# Reading a Nanobody Interface, One Swap at a Time

Our target is a sulfurtransferase from Fredinandcohnia sp. SECRCQ15, possibly just one domain of it. The binder is a nanobody, a single antibody domain that makes most of its contacts through three loops, CDR1 to CDR3. Residues are numbered sequentially along each chain, not by an antibody scheme.

Target sequence: MSNTVVLDIREYNIDVNHNESDLRIPFSYLKRFNQEIPNEKLHVIANDHLELNLGIRFLLSKGYHIASYQISNCPCRGKK

Starting binder sequence: QVQLQESGGGLVQSGGSLRLSCAASRNILDFYLMGWYRQAPGNQRELVASIFDDGSIDYVDSVKGRFTISRDIAENTVYLQMNSLNPEDTAVYYCKGAIRRGPIYRNYWGKGTQVTVSS

This is the structural model for those sequences.
């Protein structure tokens, strides 16, 4: 049974209890800290399509497997 | 390597009490945050209670006055005392620990323990 790691690359994130992801590495830190990412399938959370595309491009260049992704660009989206 | 192991779940009558334990494989003060979450069938996992490394505590409103989170640092264990249980508290309860390293943080989860409250 394969596991999927939820990786949050949002530069800004107000999830103070960190309950929406398994690992958070802000996009600007991906180059420096990608070694922290387990060798598992990834579900990527990003603020917008630009951040997502740049993040996915980088992660693929390092050999990670992207299983799925989502855009979540404002905690206030969940206000409804 | 981080391992979290829950225990203390079971079947209890409405109005009853249970105490959950979460044993950690490392010093619990290394976690920026530890907490309890629960998930009933068909629902999303929801926060129940959190305890931070400095000892500060948060509860979701639905459990305030009934549940108490605590820790025993010497035993590397976090507890959830659940009093005045009702059938709506029925769920799998998960222990969570979060570690922060600079700008990044990582969550670890236990496998869960079932709590069933009969009417």
């Amino acid at each position: 049974m394969s596991n999927t790691v939820v990786l949050d690359i949002r530069e800004y994130n107000i999830d103070v209890n960190h309950n929406e992801s398994d690992l958070r590495i802000p996009f600007s830190y991906l180059k420096r800290f990608n070694q922290e990412i387990p060798n598992e399938k990834l579900h990527v959370i990003a603020n917008d399509h630009l951040e997502l595309n740049l993040g996915i491009r980088f992660l693929l260049s390092k050999g990670y497997h992207i299983a799925s992704y989502q855009i979540s660009n404002c905690p206030c989206r969940g206000k409804k | 390597q981080v391992q979290l192991q829950e225990s203390g779940g079971g079947l209890v009558q409405s109005g009853g009490s249970l105490r959950l334990s979460c044993a950690a494989s490392r010093n619990i003060l290394d976690f920026y945050l530890m907490g309890w979450y629960r998930q009933a069938p068909g629902n999303q996992r929801e926060l129940v209670a959190s305890i931070f490394d400095d000892g500060s505590i948060d509860y979701v409103d639905s459990v305030k006055g009934r549940f108490t989170i605590s820790r025993d640092i010497a035993e590397n264990t976090v507890y959830l005392q659940m009093n005045s249980l009702n059938p709506e508290d029925t769920a799998v309860y998960y222990c969570k620990g979060a570690i922060r390293r600079g700008p990044i943080y990582r969550n670890y989860w236990g496998k869960g323990t079932q709590v069933t409250v009969s009417s």

Every structure and every effect on binding here is computed, read from how a structure-prediction model judges the interface; nothing was measured.

In the starting model, CDR3 does most of the work. Binder I104 sits against target I25, F33 and E36, beside P103, which rests on Y29 and F33. Binder Y105 and N107 pair backbone to backbone with target R24 and D22, and between them R106 lies against L23. Binder R101 forms a salt bridge with E36, and K96 hydrogen-bonds to the backbone of N17 and H18. CDR1 adds Y32 and L33, near V16, N17 and H18.

This design is our first baseline. Each candidate carries two swaps, and it replaces the baseline only if the prediction favors it. Try guessing each result before I give it.

## 1. I104K/Y105W

Both swaps are in CDR3. I104 touches I25, F33 and E36 on the target; Y105 touches H18 and R24, and pairs with R24 through its backbone.

Computed binding goes down sharply, so the baseline stays. The model finds no placement reliable enough to read new contacts from. A likely reason is that lysine brings a charge to a spot where isoleucine had greasy neighbors, though the tryptophan could share the blame.

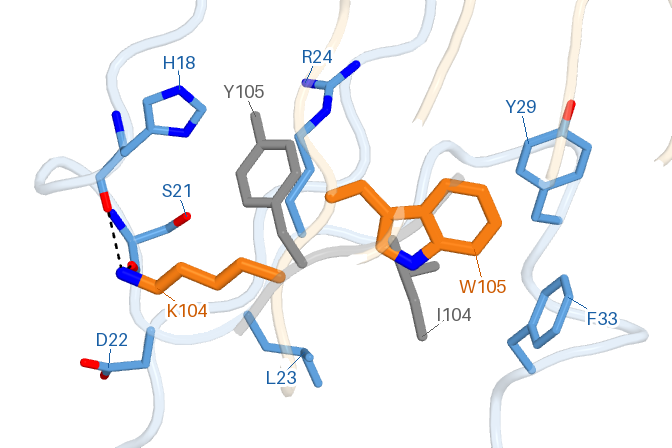
Close-up of I104K/Y105W, with the old side chains in gray, the new ones in orange and target residues H18, S21, D22, L23, R24, Y29 and F33 in blue. Each close-up shows one of several predicted models, with close polar atoms joined by dashes; only those that persist from model to model count as bonds in the text.

## 2. L33W/N107T

L33, in CDR1, rests on target N17. N107, in CDR3, hydrogen-bonds to the backbone of H18 and S21, touches H18 and D22, and pairs with D22 through its backbone.

Predicted affinity is essentially unchanged, and the baseline stays. W33 now reaches H18, with both packing and a hydrogen bond. T107 keeps its bond to the S21 backbone and its pairing with D22, but loses H18. Perhaps the larger tryptophan makes up for what the smaller threonine gives away.

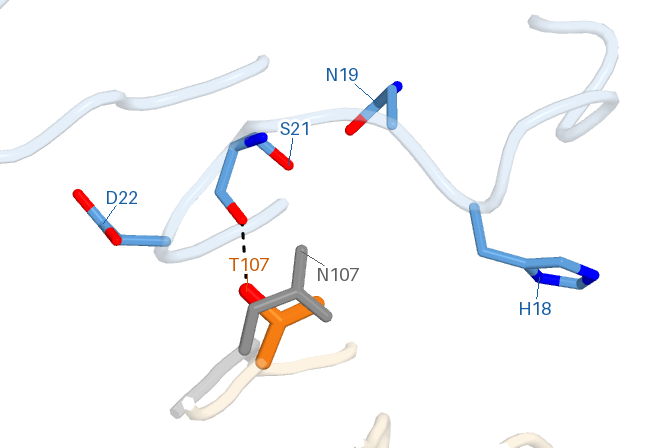
Close-up of N107T with target residues H18, N19, S21 and D22.

## 3. R106T/N107R

These CDR3 neighbors face different things: R106 lies along target L23, while N107 holds the hydrogen bonds to H18 and S21 and the pairing with D22.

This pair is predicted to destabilize the complex badly, and the baseline stays. No trustworthy pose remains to inspect. Arginine is much longer than asparagine and carries a charge, so it may not fit at 107; the threonine swap is not cleared either.

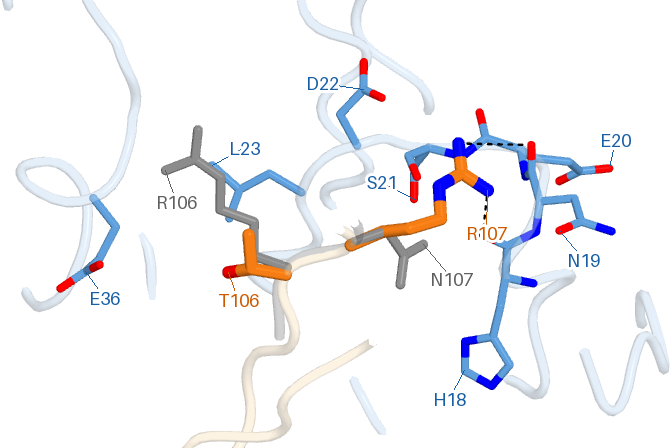
Close-up of R106T/N107R with target residues H18, N19, E20, S21, D22, L23 and E36.

## 4. I104F/Y105K

We return to 104 and 105 with different chemistry. I104 still meets I25, F33 and E36; Y105 still meets H18 and R24.

Computed binding holds level, so the baseline stays. F104 keeps all the isoleucine's partners and adds L23. K105 loses the side-chain contacts but keeps its backbone pairing with R24, and binder R45 gains a hydrogen bond from its backbone to N19. The likely lesson is that 104 accepts another greasy side chain.

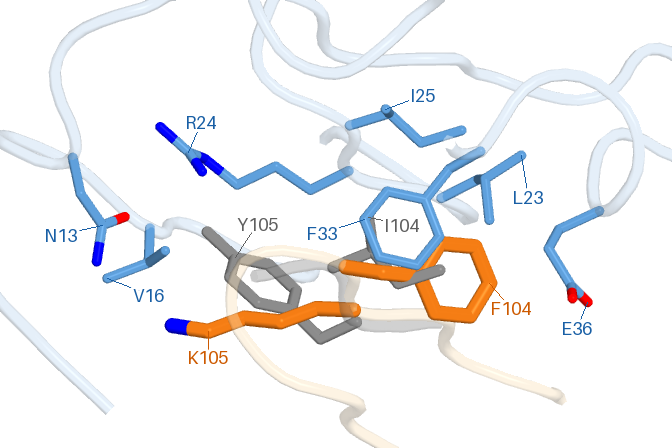
Close-up of I104F/Y105K with target residues N13, V16, L23, R24, I25, F33 and E36.

## 5. Y32Q/R106Q

Y32, in CDR1, hydrogen-bonds to the backbone of V16 and rests on H18. R106, in CDR3, covers L23. Both become glutamine.

The result is a large predicted loss, and the baseline stays. The model gives no dependable arrangement of the two proteins, so the contacts cannot tell us which glutamine matters more, or why.

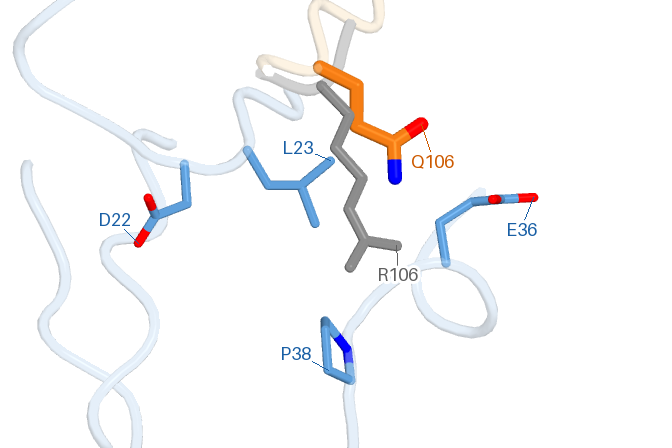
Close-up of R106Q with target residues D22, L23, E36 and P38.

## 6. P103K/I104F

P103 sits against target Y29 and F33, next to I104 with its I25, F33 and E36 contacts. The phenylalanine at 104 is one we have already met; the lysine at 103 is new.

Predicted affinity decreases heavily. The baseline stays, and again the pose is too uncertain to describe. Because F104 held level in an earlier pairing, the charged lysine beside two aromatic rings is the likelier culprit, though this candidate alone cannot prove it.

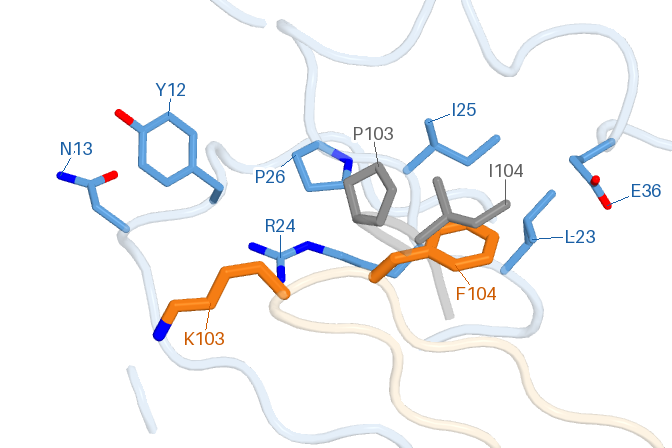
Close-up of P103K/I104F with target residues Y12, N13, L23, R24, I25, P26 and E36.

## 7. Y32S/L33S

This candidate trims CDR1. Y32 gives up its place by V16 and H18, and L33 its contact with N17, both for small serines.

The complex is predicted to be neither stabilized nor destabilized, so the baseline stays. Neither serine keeps a lasting contact with the target, and the binder shifts in its modelled position. These two side chains apparently add little to the prediction in this baseline, or the shift compensates for them.

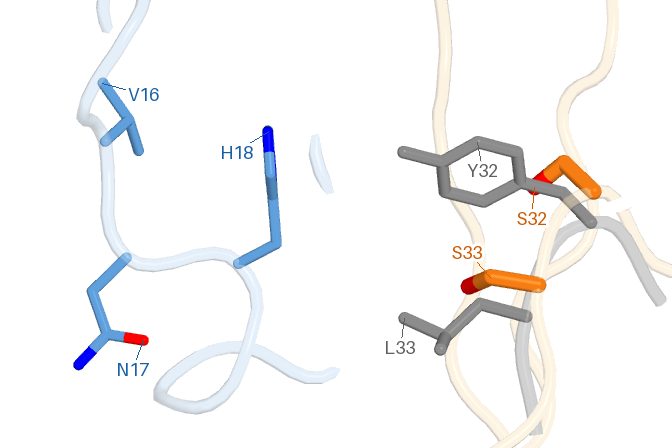
Close-up of Y32S/L33S with target residues V16, N17 and H18.

## 8. L33M/R106Y

L33 touches target N17 from CDR1, and R106 touches L23 from CDR3.

Here comes a large predicted gain, and this candidate becomes the baseline. Y106 still covers L23, and now also touches E36 and hydrogen-bonds to it. M33 moves to V16, where Y32 joins it. Binder Y37 trades N19 for N17, F52 gains N17, and Y105 lets go of H18. Tyrosine probably suits 106 because it offers both an aromatic ring and a polar group, but the methionine's share is not separated.

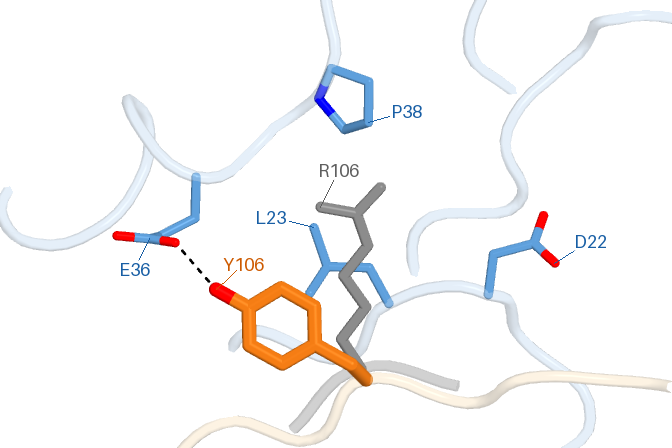
Close-up of R106Y with target residues D22, L23, E36 and P38.

## 9. F52D/I104M

In the new baseline, F52 of CDR2 lies against target V16, N17 and K80, while I104 meets I25 and F33.

Computed binding drops steeply, and the baseline stays. M104 keeps both of its partners, but D52 holds nothing. The pose shifts: Y32 and M33 leave V16, and Y37 loses its hydrogen bond to the N17 backbone. New contacts from K96, Y105 and N107 to N19 and H18 do not rescue the prediction. Replacing a large aromatic with a small charged residue is the likelier cause.

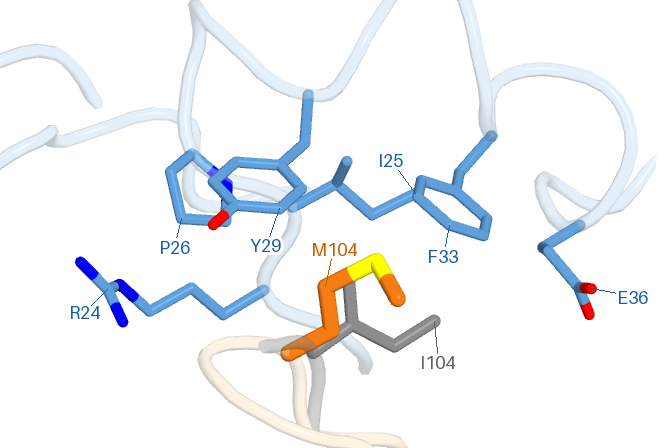
Close-up of I104M with target residues R24, I25, P26, Y29, F33 and E36.

## 10. D58I/N107R

D58, in CDR2, hydrogen-bonds to target N17. N107 now bonds to N19 and S21, and still touches and pairs with D22.

The pair is predicted to destabilize the complex severely; the baseline stays. There is no settled interface to examine. Arginine at 107 has now appeared in two heavy losses, which strengthens the suspicion about its size and charge. Isoleucine at 58, which cannot hydrogen-bond through its side chain, may contribute.

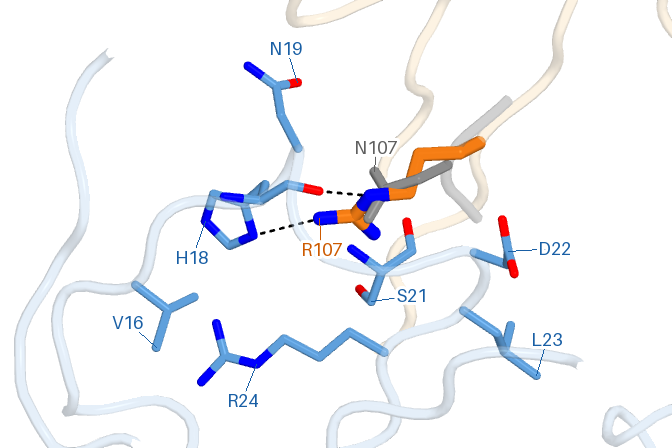
Close-up of N107R with target residues V16, H18, N19, S21, D22, L23 and R24.

## 11. S50P/F52Y

Both swaps are in CDR2. S50 hydrogen-bonds to target N17, and F52 rests on V16, N17 and K80.

There is a clear predicted loss, less drastic than the last, and the baseline stays. P50 still touches N17 but no longer bonds to it. Y52 gains a hydrogen bond to N17 and keeps K80, yet loses V16, and D58 drops its own bond to N17. The weaker polar grip on N17 is a plausible reason.

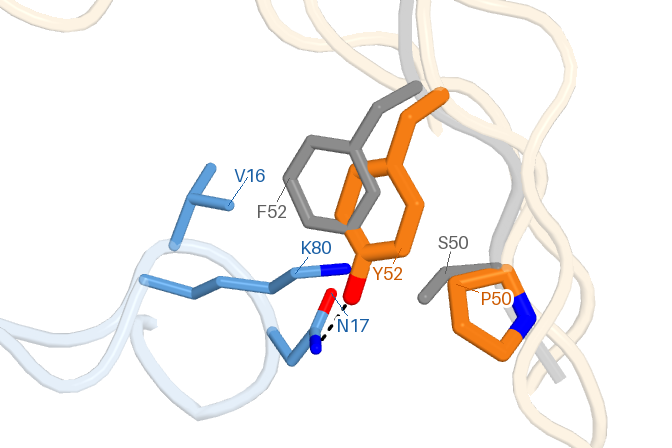
Close-up of S50P/F52Y with target residues V16, N17 and K80.

## 12. A98G/R101G

Two CDR3 residues become glycine. A98 only grazes target V16, while R101 makes the salt bridge with E36.

Predicted affinity falls a long way, and the baseline stays. The model cannot place the binder reliably. Losing the positive charge opposite E36 is the simplest explanation, since A98 had little contact to lose, but the two glycines were not tested apart.

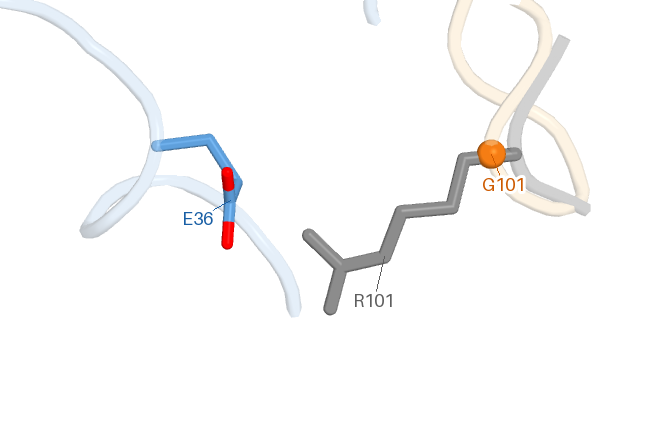
Close-up of R101G with target residue E36.

## 13. I104V/Y105V

I104 sits against I25 and F33. Y105 touches V16 and R24, and pairs with R24 through its backbone. Both become valine.

Computed binding goes up clearly, so this candidate is the new baseline. V104 keeps both partners. V105 gives up its side-chain contacts and keeps only the backbone pairing. Valine preserves the greasy character at 104, but the contacts do not explain why the prediction improves.

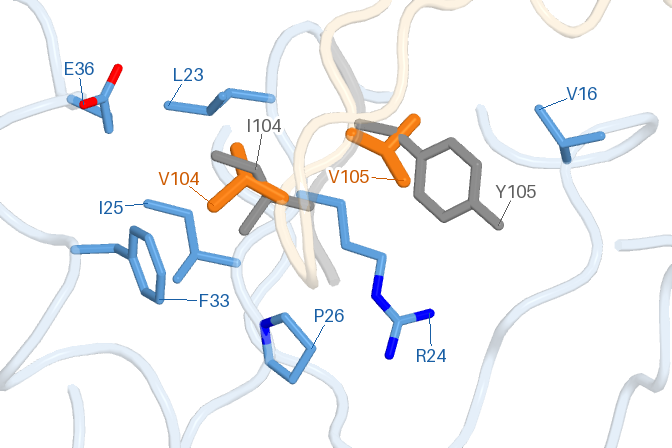
Close-up of I104V/Y105V with target residues V16, L23, R24, I25, P26, F33 and E36.

## 14. S50A/D58Y

S50 hydrogen-bonds to target N17. In this baseline D58 does too, and also forms a salt bridge with K79.

The swaps bring a definite predicted loss, and the baseline stays. A50 touches nothing lastingly, and Y58 merely skims N17. Y37 gains a hydrogen bond to the V16 backbone but loses its contacts with N17, and Y32 leaves V16. Removing the negative charge opposite K79 probably hurts.

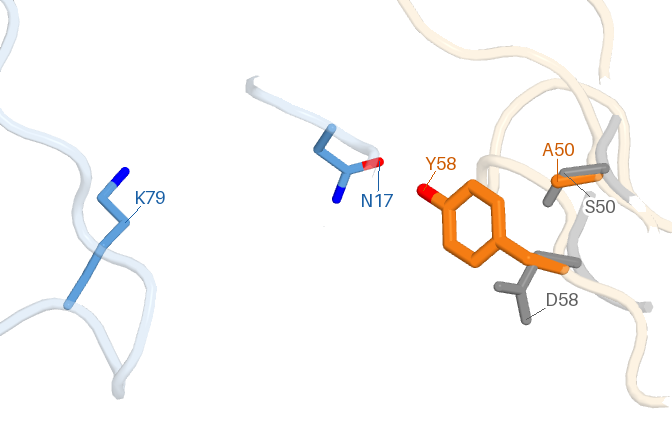
Close-up of S50A/D58Y with target residues N17 and K79.

## 15. Y32D/N107L

Y32 rests on target V16. N107 hydrogen-bonds to S21, and both touches and pairs with D22.

Predicted affinity stays where it was, and so does the baseline. D32 finds no partner, and F52 loses K80. L107 gives up the side-chain hydrogen bonds but keeps the backbone pairing, and spreads over N19, S21, D22 and L23. That wider greasy contact may balance the lost bonds.

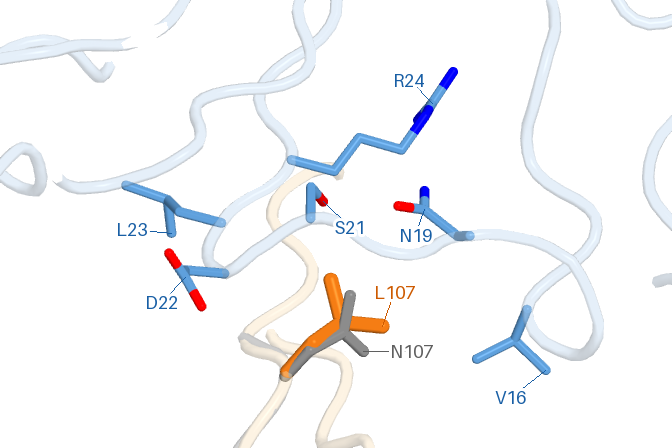
Close-up of N107L with target residues V16, N19, S21, D22, L23 and R24.

## 16. D58G/Y106S

D58 holds N17 and K79 on the target; Y106 covers L23 and hydrogen-bonds to E36.

Computed binding declines plainly, and the baseline stays. G58 contacts nothing, and S106 just brushes D22 and L23. R101 regains a salt bridge with E36, while N107 and W109 each lose a hydrogen bond to S21. Losing the charge at 58 is one likely cause, and the small serine may be another.

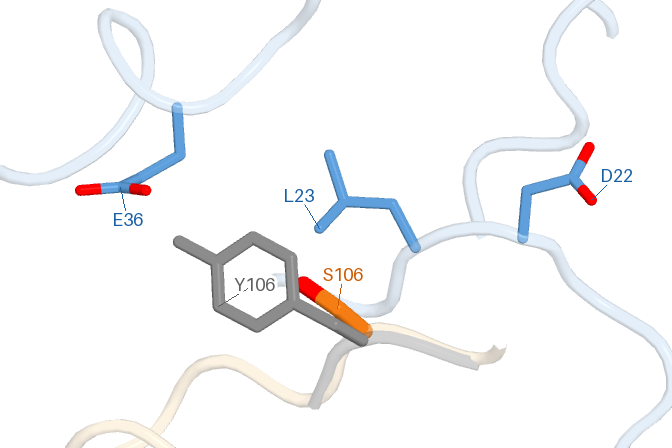
Close-up of Y106S with target residues D22, L23 and E36.

## 17. D54E/Y106F

D54, in CDR2, forms a salt bridge with target K80. Y106 has its L23 packing and its E36 hydrogen bond.

No real change is predicted, and the baseline stays. E54 loses the salt bridge. F106 still lies against L23 and E36, without the hydrogen bond. Keeping the aromatic ring may be what holds the prediction level.

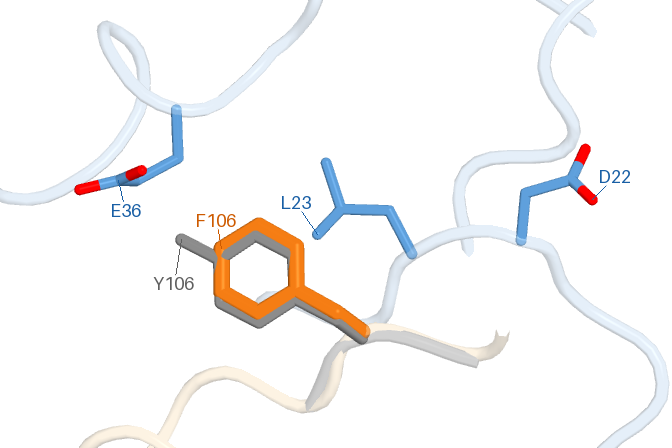
Close-up of Y106F with target residues D22, L23 and E36.

## 18. D53K/Y106N

D53, in CDR2, has no lasting target contact. Y106 is the residue on L23 and E36.

The prediction is again a near tie, and the baseline stays. K53 also touches nothing, and N106 only skims D22 and L23. As with serine at 106, R101 gains its salt bridge with E36, and N107 and W109 each lose a bond to S21. That salt bridge may offset the losses. The similarity also hints that D58G did much of the harm in its own candidate.

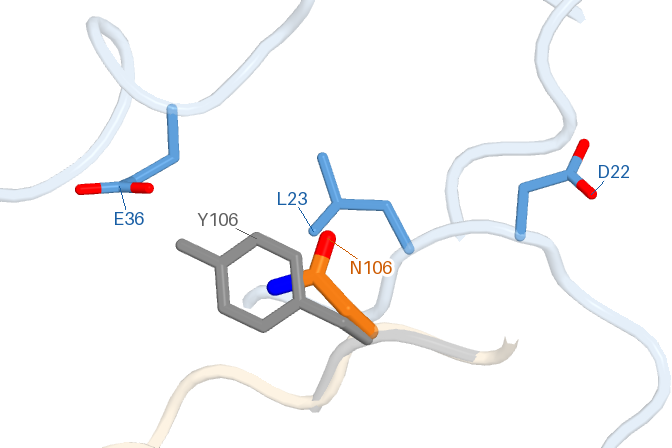
Close-up of Y106N with target residues D22, L23 and E36.

## 19. K96L/N107D

K96, in CDR3, hydrogen-bonds to the backbone of target V16 and N19. N107 bonds to S21 and pairs with D22.

This is predicted to destabilize the complex strongly, and the baseline stays. L96 reaches nothing. D107 keeps D22 and one bond to S21, and gains a salt bridge with R24. S50 and D58 both lose their bonds to N17. Leucine cannot replace lysine's hydrogen bonds, which probably matters, though the aspartate is not ruled out.

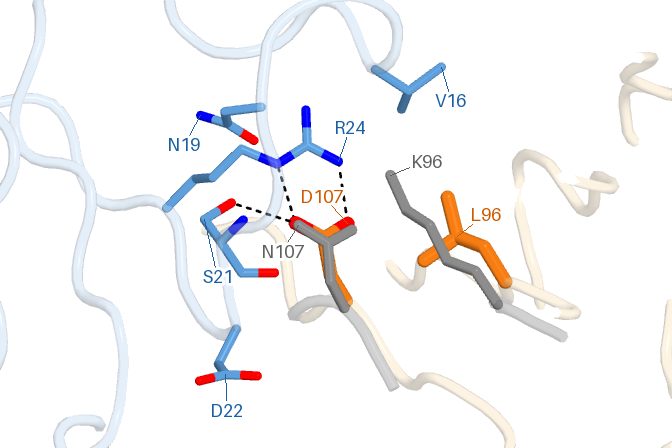
Close-up of K96L/N107D with target residues V16, N19, S21, D22 and R24.

## The design we end with

The overall best is the baseline set by I104V/Y105V, which also carries L33M/R106Y. Its predicted gain over the starting design is large.

Final binder sequence: QVQLQESGGGLVQSGGSLRLSCAASRNILDFYMMGWYRQAPGNQRELVASIFDDGSIDYVDSVKGRFTISRDIAENTVYLQMNSLNPEDTAVYYCKGAIRRGPVVYNYWGKGTQVTVSS

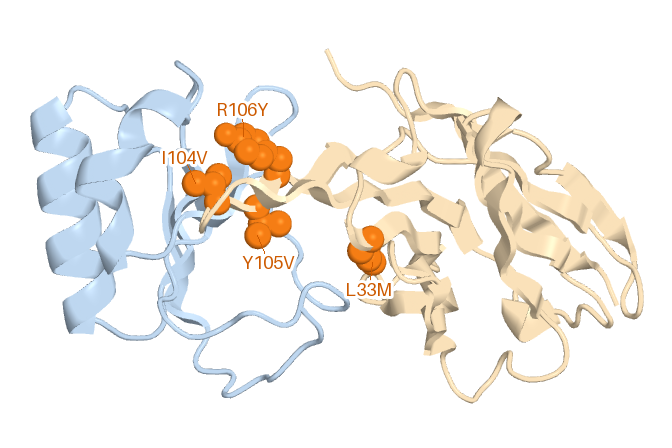
The whole final complex, with the target in pale blue, the binder in pale orange and the side chains that differ from the start as orange spheres.

## What this target wants from a binder

Every swap came in a pair, so these are leanings of the predictions, not proofs.

Against target I25 and F33, the predictions favor a greasy side chain at 104: valine came with a gain, and phenylalanine once held level. Lysine there, or at neighboring 103, came with heavy losses. Proline at 103 is worth keeping.

At 106, facing L23 and E36, tyrosine arrived with the largest gain. Phenylalanine held level, but so did asparagine, so an aromatic is favored rather than required.

At 105 and 107, backbone pairing with R24 and D22 seems to count for more than any particular side chain. Position 107 tolerated threonine and leucine in their pairs. Arginine is best avoided there, and aspartate is doubtful.

Near N17 and the lysines K79 and K80, the predictions favor serine at 50, phenylalanine at 52 and a negative charge at 58. Each swap at these positions came with a loss. D54 looks less critical, despite its salt bridge to K80.

Keep lysine at 96, for its hydrogen bonds to the target's backbone, and arginine at 101, which can pair with E36; each was replaced only once, with a heavy loss. CDR1 is more forgiving: positions 32 and 33 accepted several changes, though Y32Q shared in one large loss.

In short, the predictions favor a greasy center, well-placed charges around it, and an undisturbed CDR3 backbone.